# Reading a minibinder's interface with GrpE

The surface this binder covers is a stretch of strands and loops where acidic side chains surround exposed hydrophobic ones, bordered by an arginine-rich helix. It belongs to the nucleotide exchange factor GrpE from Acidobacteriota.

Target sequence: MTDELPKTLDVALSALAELAVEWWRLERWAGAAEESSPQARHAARRLGRFLSEHGLEVLDVTGRPYEPGLAVEVLDAFEDRLLPVGSQVVDETVAPVVLYRGAVVRHGQVVVRRNS

The starting design is an 88-residue minibinder that meets the target mainly through its helices 2 and 4.

Starting sequence: SAEALRAAIANGKNAPPAIKIYFARLRVNFLQRKAKTPEQKALVEKMEALLRVAEGGTYKPGDPAFLKFEREFRGLRHRVLELIAEDR

Here is the predicted structure of the unmutated complex.
């Protein structure tokens, strides 16, 4: 009788990218929540290290100037008169950019603010 | 320089509490227009309530009451934006 369990598992890269987005949201929650424990923060960091060791990185673009070259979908925008006229910045990252070994595999999602 | 100051203001991270409240008002007004589902609207109502308390106060940088406002406001905002994005 031979062993039927595989040594490896094939997983779609898009599925791993979705996991990276969920990890990023957990990490953000763990860093912000008043009730979060050191144990929760430690677990989130270990999950992030696992993703990074397997070539998955996320990019939070909050506060960056918005440029067409950013790998993001703009969900919406609103006006901010404190910005220089004609400028646009990322107000919030809703989903991060996901990179696999330096290549974008999932576009981020952002809200921008601008002074039109 | 003026450019460095504008960049810091655009991010809002090192801004005085009054400037941070200005940004919070912009964000609540935006979300009030965008919220569609009852869950989204309820979260935005909570954000509005927190913001009204902050708008009625005067804060120094690092004030614990203001830091608590910031933490709660951010958490609610993250959640409502997540729900809005999921509905697309």
């Amino acid at each position: 009788m031979t062993d039927e369990l595989p040594k490896t598992l094939d997983v779609a890269l898009s599925a791993l990218a979705e996991l990276a987005v969920e990890w990023w949201r957990l990490e953000r929650w763990a860093g912000a929540a008043e009730e979060s424990s050191p144990q929760a923060r430690h677990a989130a960091r270990r999950l992030g290290r696992f993703l990074s060791e397997h070539g998955l990185e996320v990019l939070d673009v909050t506060g960056r100037p918005y440029e067409p070259g950013l790998a993001v979908e703009v969900l919406d925008a609103f006006e901010d008169r404190l910005l220089p006229v004609g400028s646009q910045v990322v107000d919030e990252t809703v989903a991060p950019v996901v990179l696999y070994r330096g290549a974008v595999v999932r576009h981020g999602q952002v809200v921008v603010r601008r002074n039109s | 320089s003026a450019e460095a100051l504008r960049a810091a203001i655009a991010n809002g991270k090192n801004a005085p509490p009054a400037i941070k409240i200005y940004f919070a008002r912009l964000r609540v007004n935006f979300l009030q227009r965008k919220a569609k589902t009852p869950e989204q609207k309820a979260l935005v109502e909570k954000m509005e309530a927190l913001l009204r308390v902050a708008e009625g106060g005067t804060y120094k940088p690092g004030d614990p009451a203001f830091l608590k406002f910031e933490r709660e406001f951010r958490g609610l905002r993250h959640r409502v934006l997540e729900l809005i994005a999921e509905d697309r």

Every structure and every effect on binding here is a computational judgment of a modelled interface, and none is measured. Each mutant is built on, and compared with, the best design so far, called the baseline.

## Helix 4 and the central hydrophobic patch

Would the A10R, E82I mutant lose its grip on the target?

Result: No, its predicted grip stays about the same, so neither substitution is kept. Binder Ile82 trades glutamate's salt bridge with target Arg25 for packing against Arg25 and Trp29. Binder Arg10 reaches target Leu83 and Arg113, where alanine had no steady contact. Gains and losses may cancel.

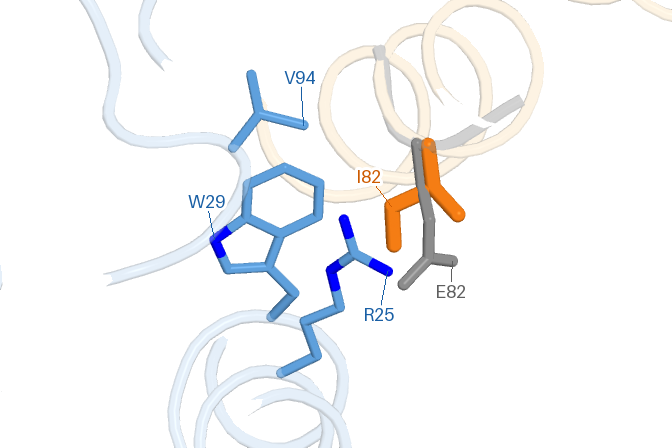
E82I near target Arg25, Trp29 and Val94, with the old side chain gray, the new one orange and target residues blue. Each close-up shows one of several predicted models, with close polar atoms joined by dashes; only those that persist from model to model count as bonds in the text.

Is L26M with R71L better than the baseline, worse, or the same?

Result: Far worse, in the prediction. Binder Met26 keeps leucine's contacts with target Phe78 and Asp80, but binder Tyr22 loses its hydrogen bond to that aspartate. Binder Leu71 gives up arginine's contact with target Glu34. Either substitution could be responsible.

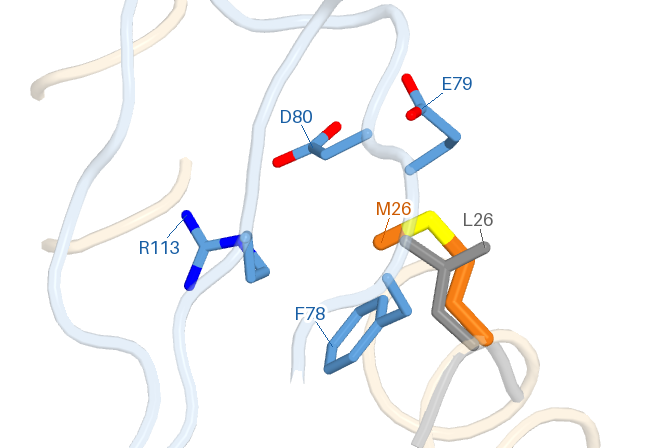
L26M beside target Phe78 and Asp80.

Would R77E with L81I help or hurt the interaction?

Result: The pair is predicted to hurt badly, leaving no reliable placement for the binder. Binder Arg77 forms salt bridges with target Asp91 and Glu92, which would probably repel a glutamate. Isoleucine may also fit target Glu92 and Val94 less well than binder Leu81 does.

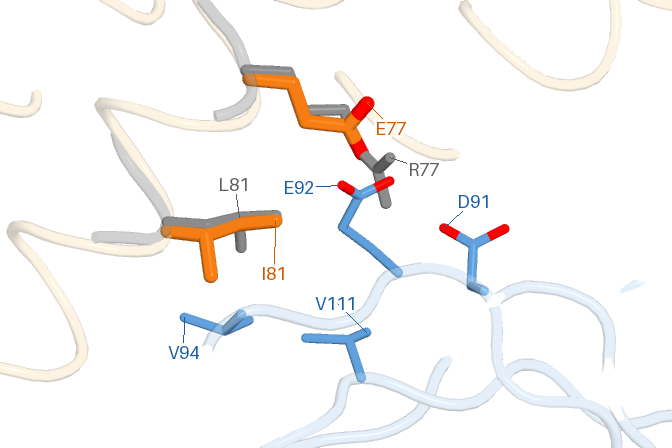
R77E and L81I, overlaid on the baseline pose, near target Asp91, Glu92 and Val94.

Would you keep or drop the R6S, F30I mutant?

Result: Drop it; predicted binding suffers greatly and the pose becomes uncertain. Binder Arg6 has no steady target contact, whereas binder Phe30 rests against target Asp76, Phe78 and Val111. Losing that broad ring is the likelier cause.

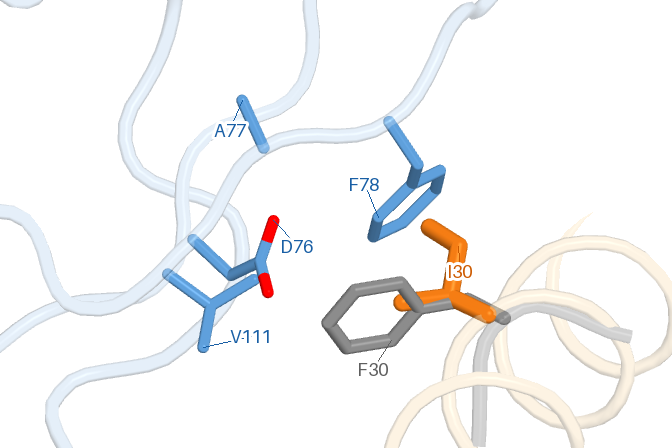
F30I, overlaid on the baseline pose, near target Asp76, Phe78 and Val111.

## The polar side of helix 2

Would Y22K with R27N loosen the binder's hold?

Result: Yes, the predicted hold is far looser, with no dependable pose. In the baseline, binder Tyr22 hydrogen-bonds to target Asp80 and lies against target Leu82, while binder Arg27 pairs with target Asp91. Lysine lacks the ring, and asparagine is short and uncharged.

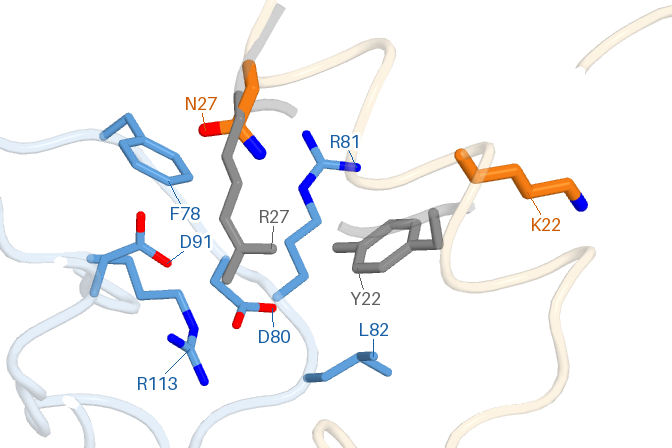
Y22K and R27N near target Asp80, Leu82 and Asp91.

How does the R27K, E82Y mutant compare with the baseline?

Result: It is predicted to bind worse. Binder Lys27 preserves the salt bridge with target Asp91, while binder Tyr82 replaces the one to target Arg25 with packing against Arg25 and Val94. Binder Phe23, Arg71 and His78 also lose packing, so the cost may be spread across the interface.

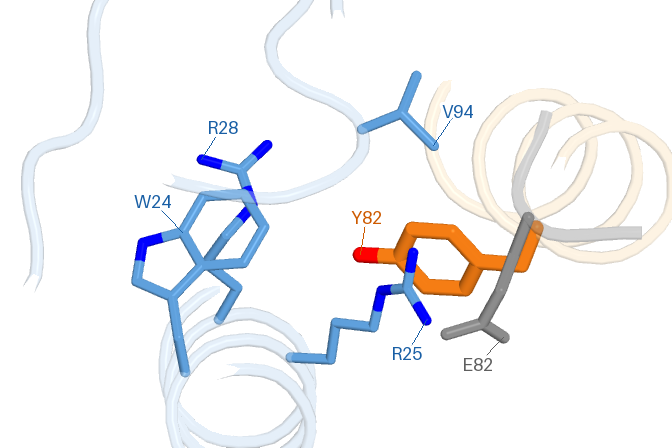
E82Y beside target Arg25 and Val94.

Do A10M and R27E help or hurt?

Result: They hurt greatly in the model, which finds no convincing complex. Binder Ala10 has no steady contact to lose. Glutamate at binder position 27 might suit nearby target Arg113, but it also faces target Asp91, plausibly turning a salt bridge into repulsion.

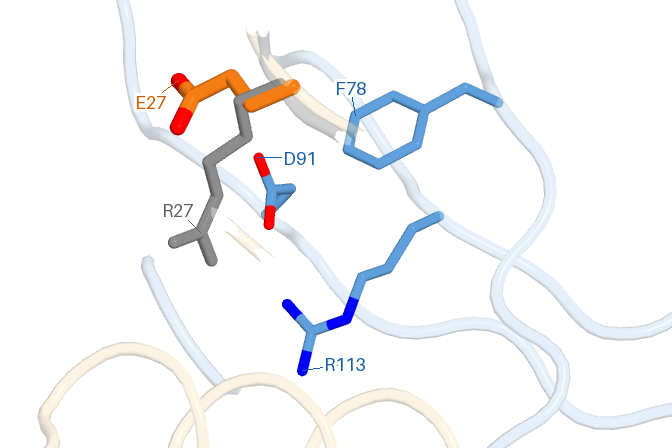
R27E, overlaid on the baseline pose, near target Asp91 and Arg113.

Is the R27Q, H78R mutant one to keep or drop?

Result: Drop it; computed binding falls sharply and the placement is unreliable. Glutamine cannot make a salt bridge with target Asp91. Binder His78 hydrogen-bonds to target Arg28 and Glu92, and an arginine there could be repelled by Arg28.

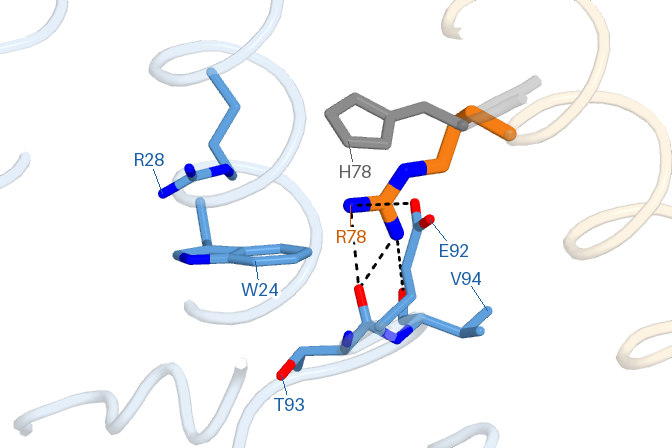
H78R near target Arg28 and Glu92.

Would the A10W, Y22V mutant lose grip?

Result: Yes, its predicted grip loosens. Binder Trp10 gains packing against target Leu83, Pro84 and Val89. But binder Val22 cannot hydrogen-bond to target Asp80 and only grazes target Leu82, and binder Leu26 leaves target Phe78. New contact at the rim apparently fails to repay losses nearer the center.

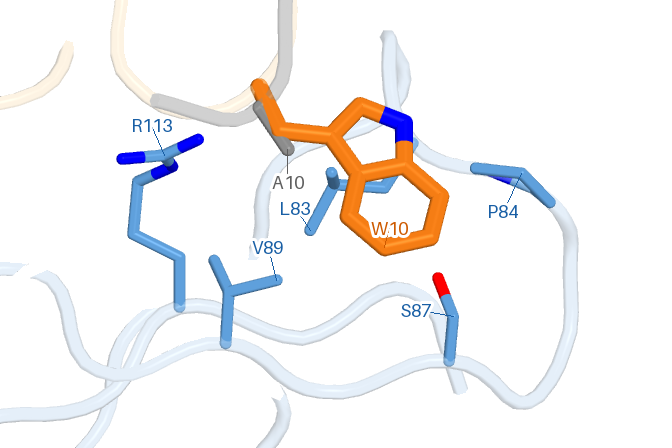
A10W beside target Leu83, Pro84 and Val89.

## Around target Asp76 and Phe78

Is F30M with K34E better, worse, or the same?

Result: Far worse, by prediction, and the binder shifts position. Binder Met30 still touches target Phe78 and Val111 but no longer Asp76. Binder Glu34 puts a negative charge beside that aspartate, where lysine made a salt bridge, which probably adds to the loss.

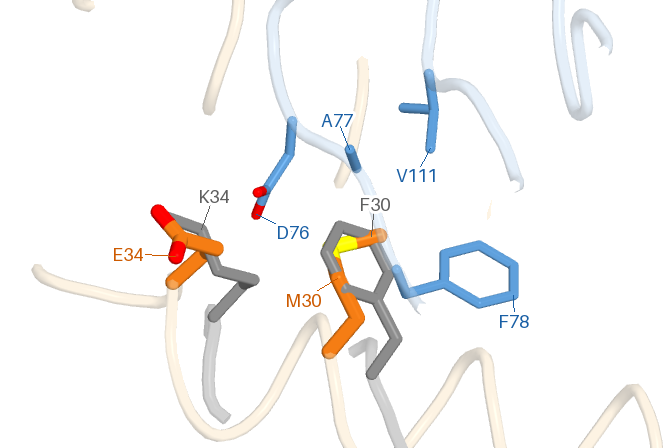
F30M and K34E near target Asp76, Phe78 and Val111.

Would L26F with F30L help or hurt?

Result: The swap is predicted to hurt severely, with no trustworthy pose. Binder Leu26 and Phe30 both touch target Phe78, and exchanging them preserves the overall hydrophobic content. This suggests that the patch needs each shape in its own place.

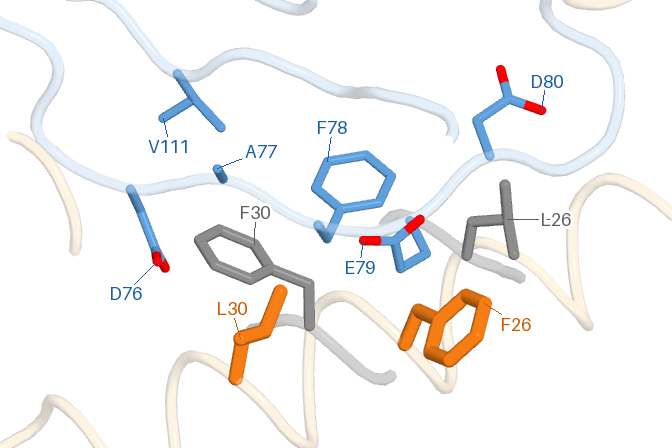
L26F and F30L around target Asp76, Phe78 and Asp80.

Would you keep or drop F30K with K34Y?

Result: Drop it; predicted binding is far weaker and the pose is in doubt. Binder Lys30 would bring a charge to target Phe78 and Val111 in place of a ring, while binder Tyr34 cannot replace lysine's salt bridge with target Asp76.

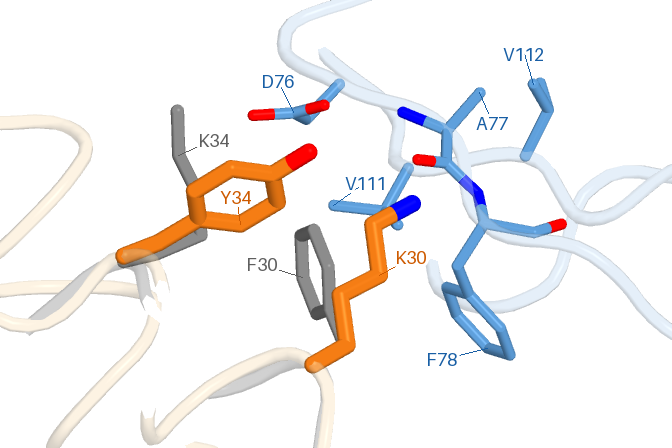
F30K and K34Y, overlaid on the baseline pose, near target Asp76, Phe78 and Val111.

## Helix 4 and the tail

Would R74M with R77N weaken the grip?

Result: Yes, greatly in the prediction, and no clear binding mode emerges. Binder Arg74 only brushes target Ala32, but binder Arg77 engages target Asp91 and Glu92. Asparagine probably supplies neither arginine's charge pairing nor enough bulk to make up for it.

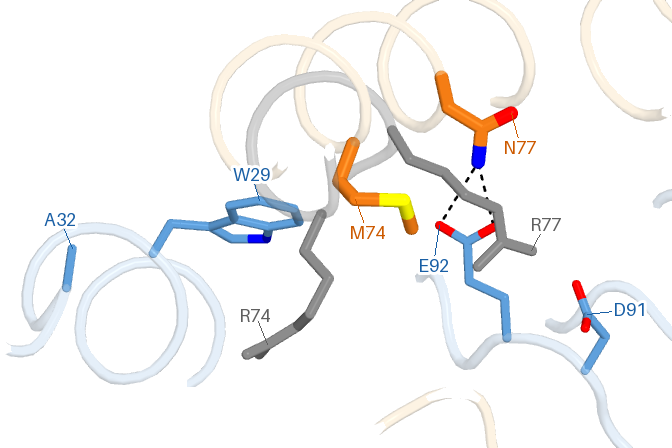
R74M and R77N near target Ala32, Asp91 and Glu92.

Does the R74E, E82S mutant fare better than the baseline, worse, or the same?

Result: Its predicted binding is far worse. Binder Ser82 loses the salt bridge to target Arg25 and most of the packing, and binder Glu74 has no steady contact. These small contact changes do not fully explain so large a drop.

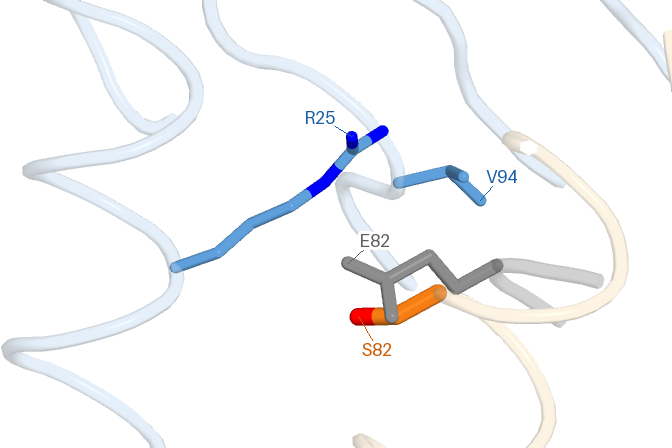
E82S near target Arg25 and Val94.

Do Y22E and R77K help or hurt?

Result: They are predicted to hurt. Binder Glu22 loses tyrosine's hold on target Asp80 and Leu82. Binder Lys77 keeps a salt bridge with target Glu92, but loses the packing against it and the link to target Asp91, so charge alone seems not to reproduce arginine's fit.

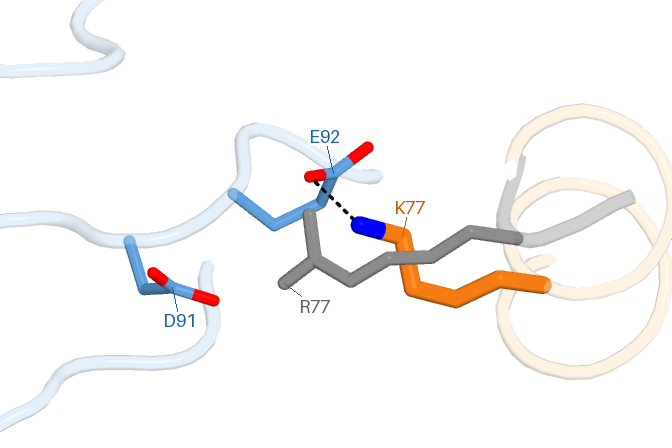
R77K beside target Asp91 and Glu92.

Should the N11S, R88M mutant be kept or dropped?

Result: Drop it; modelled binding suffers. Binder position 11 is marginal with either residue. In the binder's tail, Met88 still lies against target Leu75 but loses arginine's hydrogen bond to that backbone and its salt bridge with target Glu73, the likelier cost.

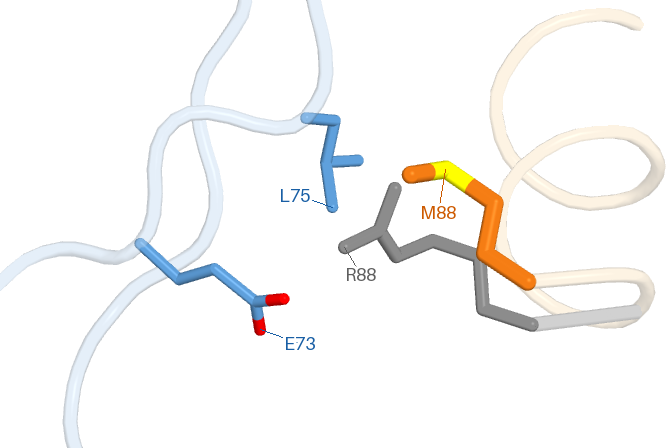
R88M beside target Glu73 and Leu75.

## Around target Asp80 and Glu92

Would the F23H, E82I mutant lose its hold?

Result: No, its predicted hold is far tighter, and it becomes the baseline. Like phenylalanine, binder His23 rests against target Arg113, but its polar ring also hydrogen-bonds to target Asp80. Binder Tyr22 gains a hydrogen bond to the backbone of target Arg81. Binder Ile82 touches target Arg25 without a salt bridge, and binder His78 loses its hydrogen bonds. E82I made little difference alongside A10R, which points toward F23H, though neither is tested alone.

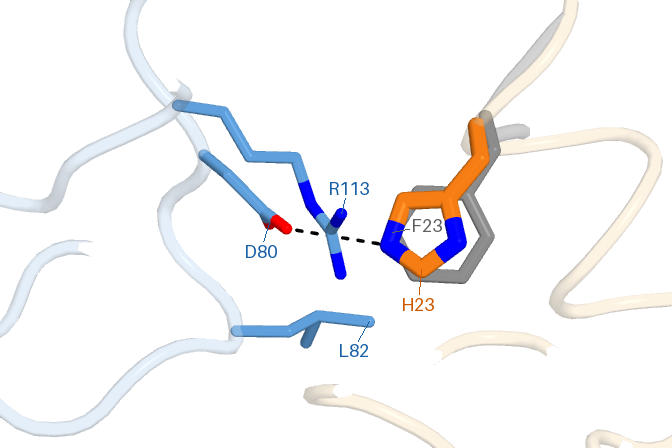
F23H near target Asp80, Leu82 and Arg113.

Against this baseline, is I19N with L26V better, worse, or the same?

Result: Far worse, as computed. The shorter binder Val26 reaches target Phe78 but no longer Asp80, and binder Asn19 loses isoleucine's light touch on target Leu82. The binder's helix 1 also loses its backbone hydrogen bonds to target Arg113, suggesting a wider disturbance.

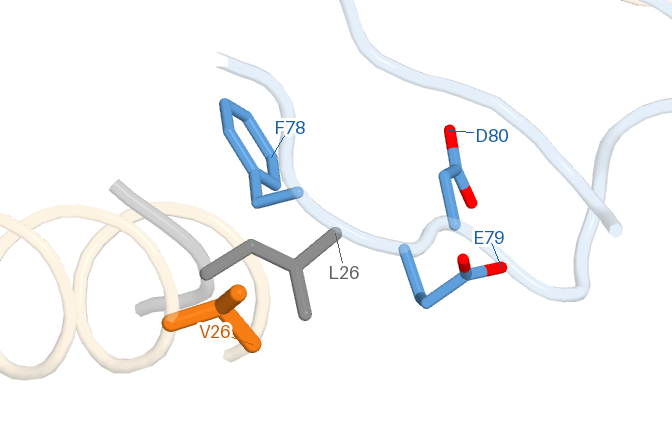
L26V near target Phe78 and Asp80.

Would R77W with H78S help or hurt?

Result: The pair is predicted to help, and it is carried forward. Binder Trp77 gives up arginine's salt bridges but lies against target Phe78 and Glu92, while binder Arg74 takes over the pairing with Glu92. Binder Ser78 loses histidine's contact with target Arg25, and binder Leu81 now reaches target Val111. A large ring may succeed where glutamate, asparagine and lysine do not by covering hydrophobic surface, though H78S may contribute.

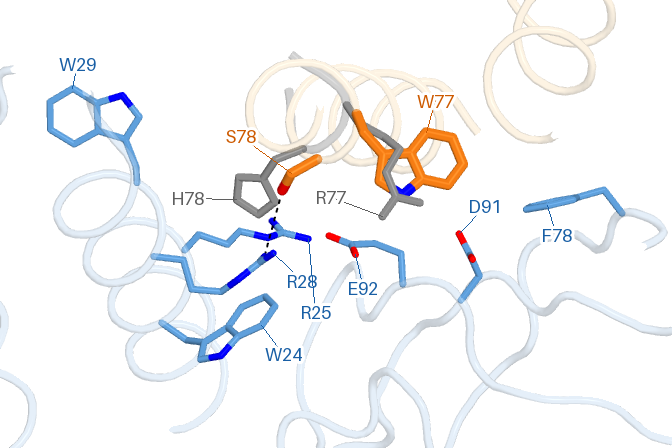
R77W and H78S near target Arg25, Phe78, Asp91 and Glu92.

## The interface as a whole

The best design carries F23H, R77W, H78S and E82I. Its modelled interface is confident, and it is predicted to bind far better than the start.

Final sequence: SAEALRAAIANGKNAPPAIKIYHARLRVNFLQRKAKTPEQKALVEKMEALLRVAEGGTYKPGDPAFLKFEREFRGLWSRVLILIAEDR

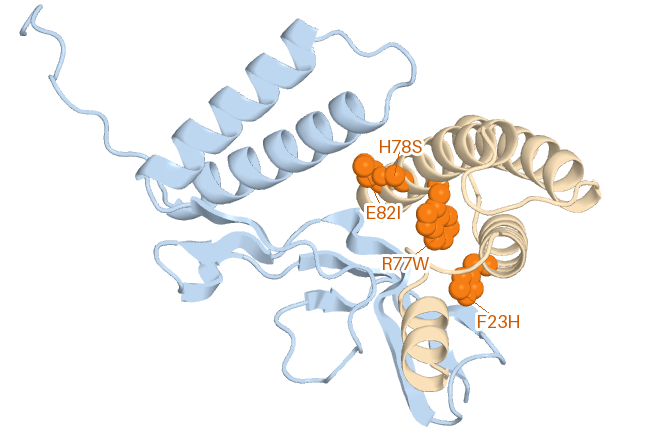
The final complex, with the target pale blue, the binder pale orange and side chains that differ from the start as orange spheres.

Because the substitutions come in pairs, preferences at single positions are inferences. The predictions favor surrounding target Phe78 with well-fitted hydrophobic side chains: binder Leu26, Phe30 and Trp77, with binder Leu81 nearby against target Val94 and Val111. At target Asp80 they favor rings that hydrogen-bond, binder Tyr22 and His23. Around this center they favor positive partners for the target's acids: binder Arg27 for Asp91, Lys34 for Asp76, Arg74 for Glu92 and Arg88 for Glu73. Binder position 78 can be small, and position 82 accepts isoleucine against target Arg25.

The predictions disfavor reshaping binder positions 26 and 30, removing the ring at 22, and placing negative charges at 27, 34 or 77, where they face the target's own acids.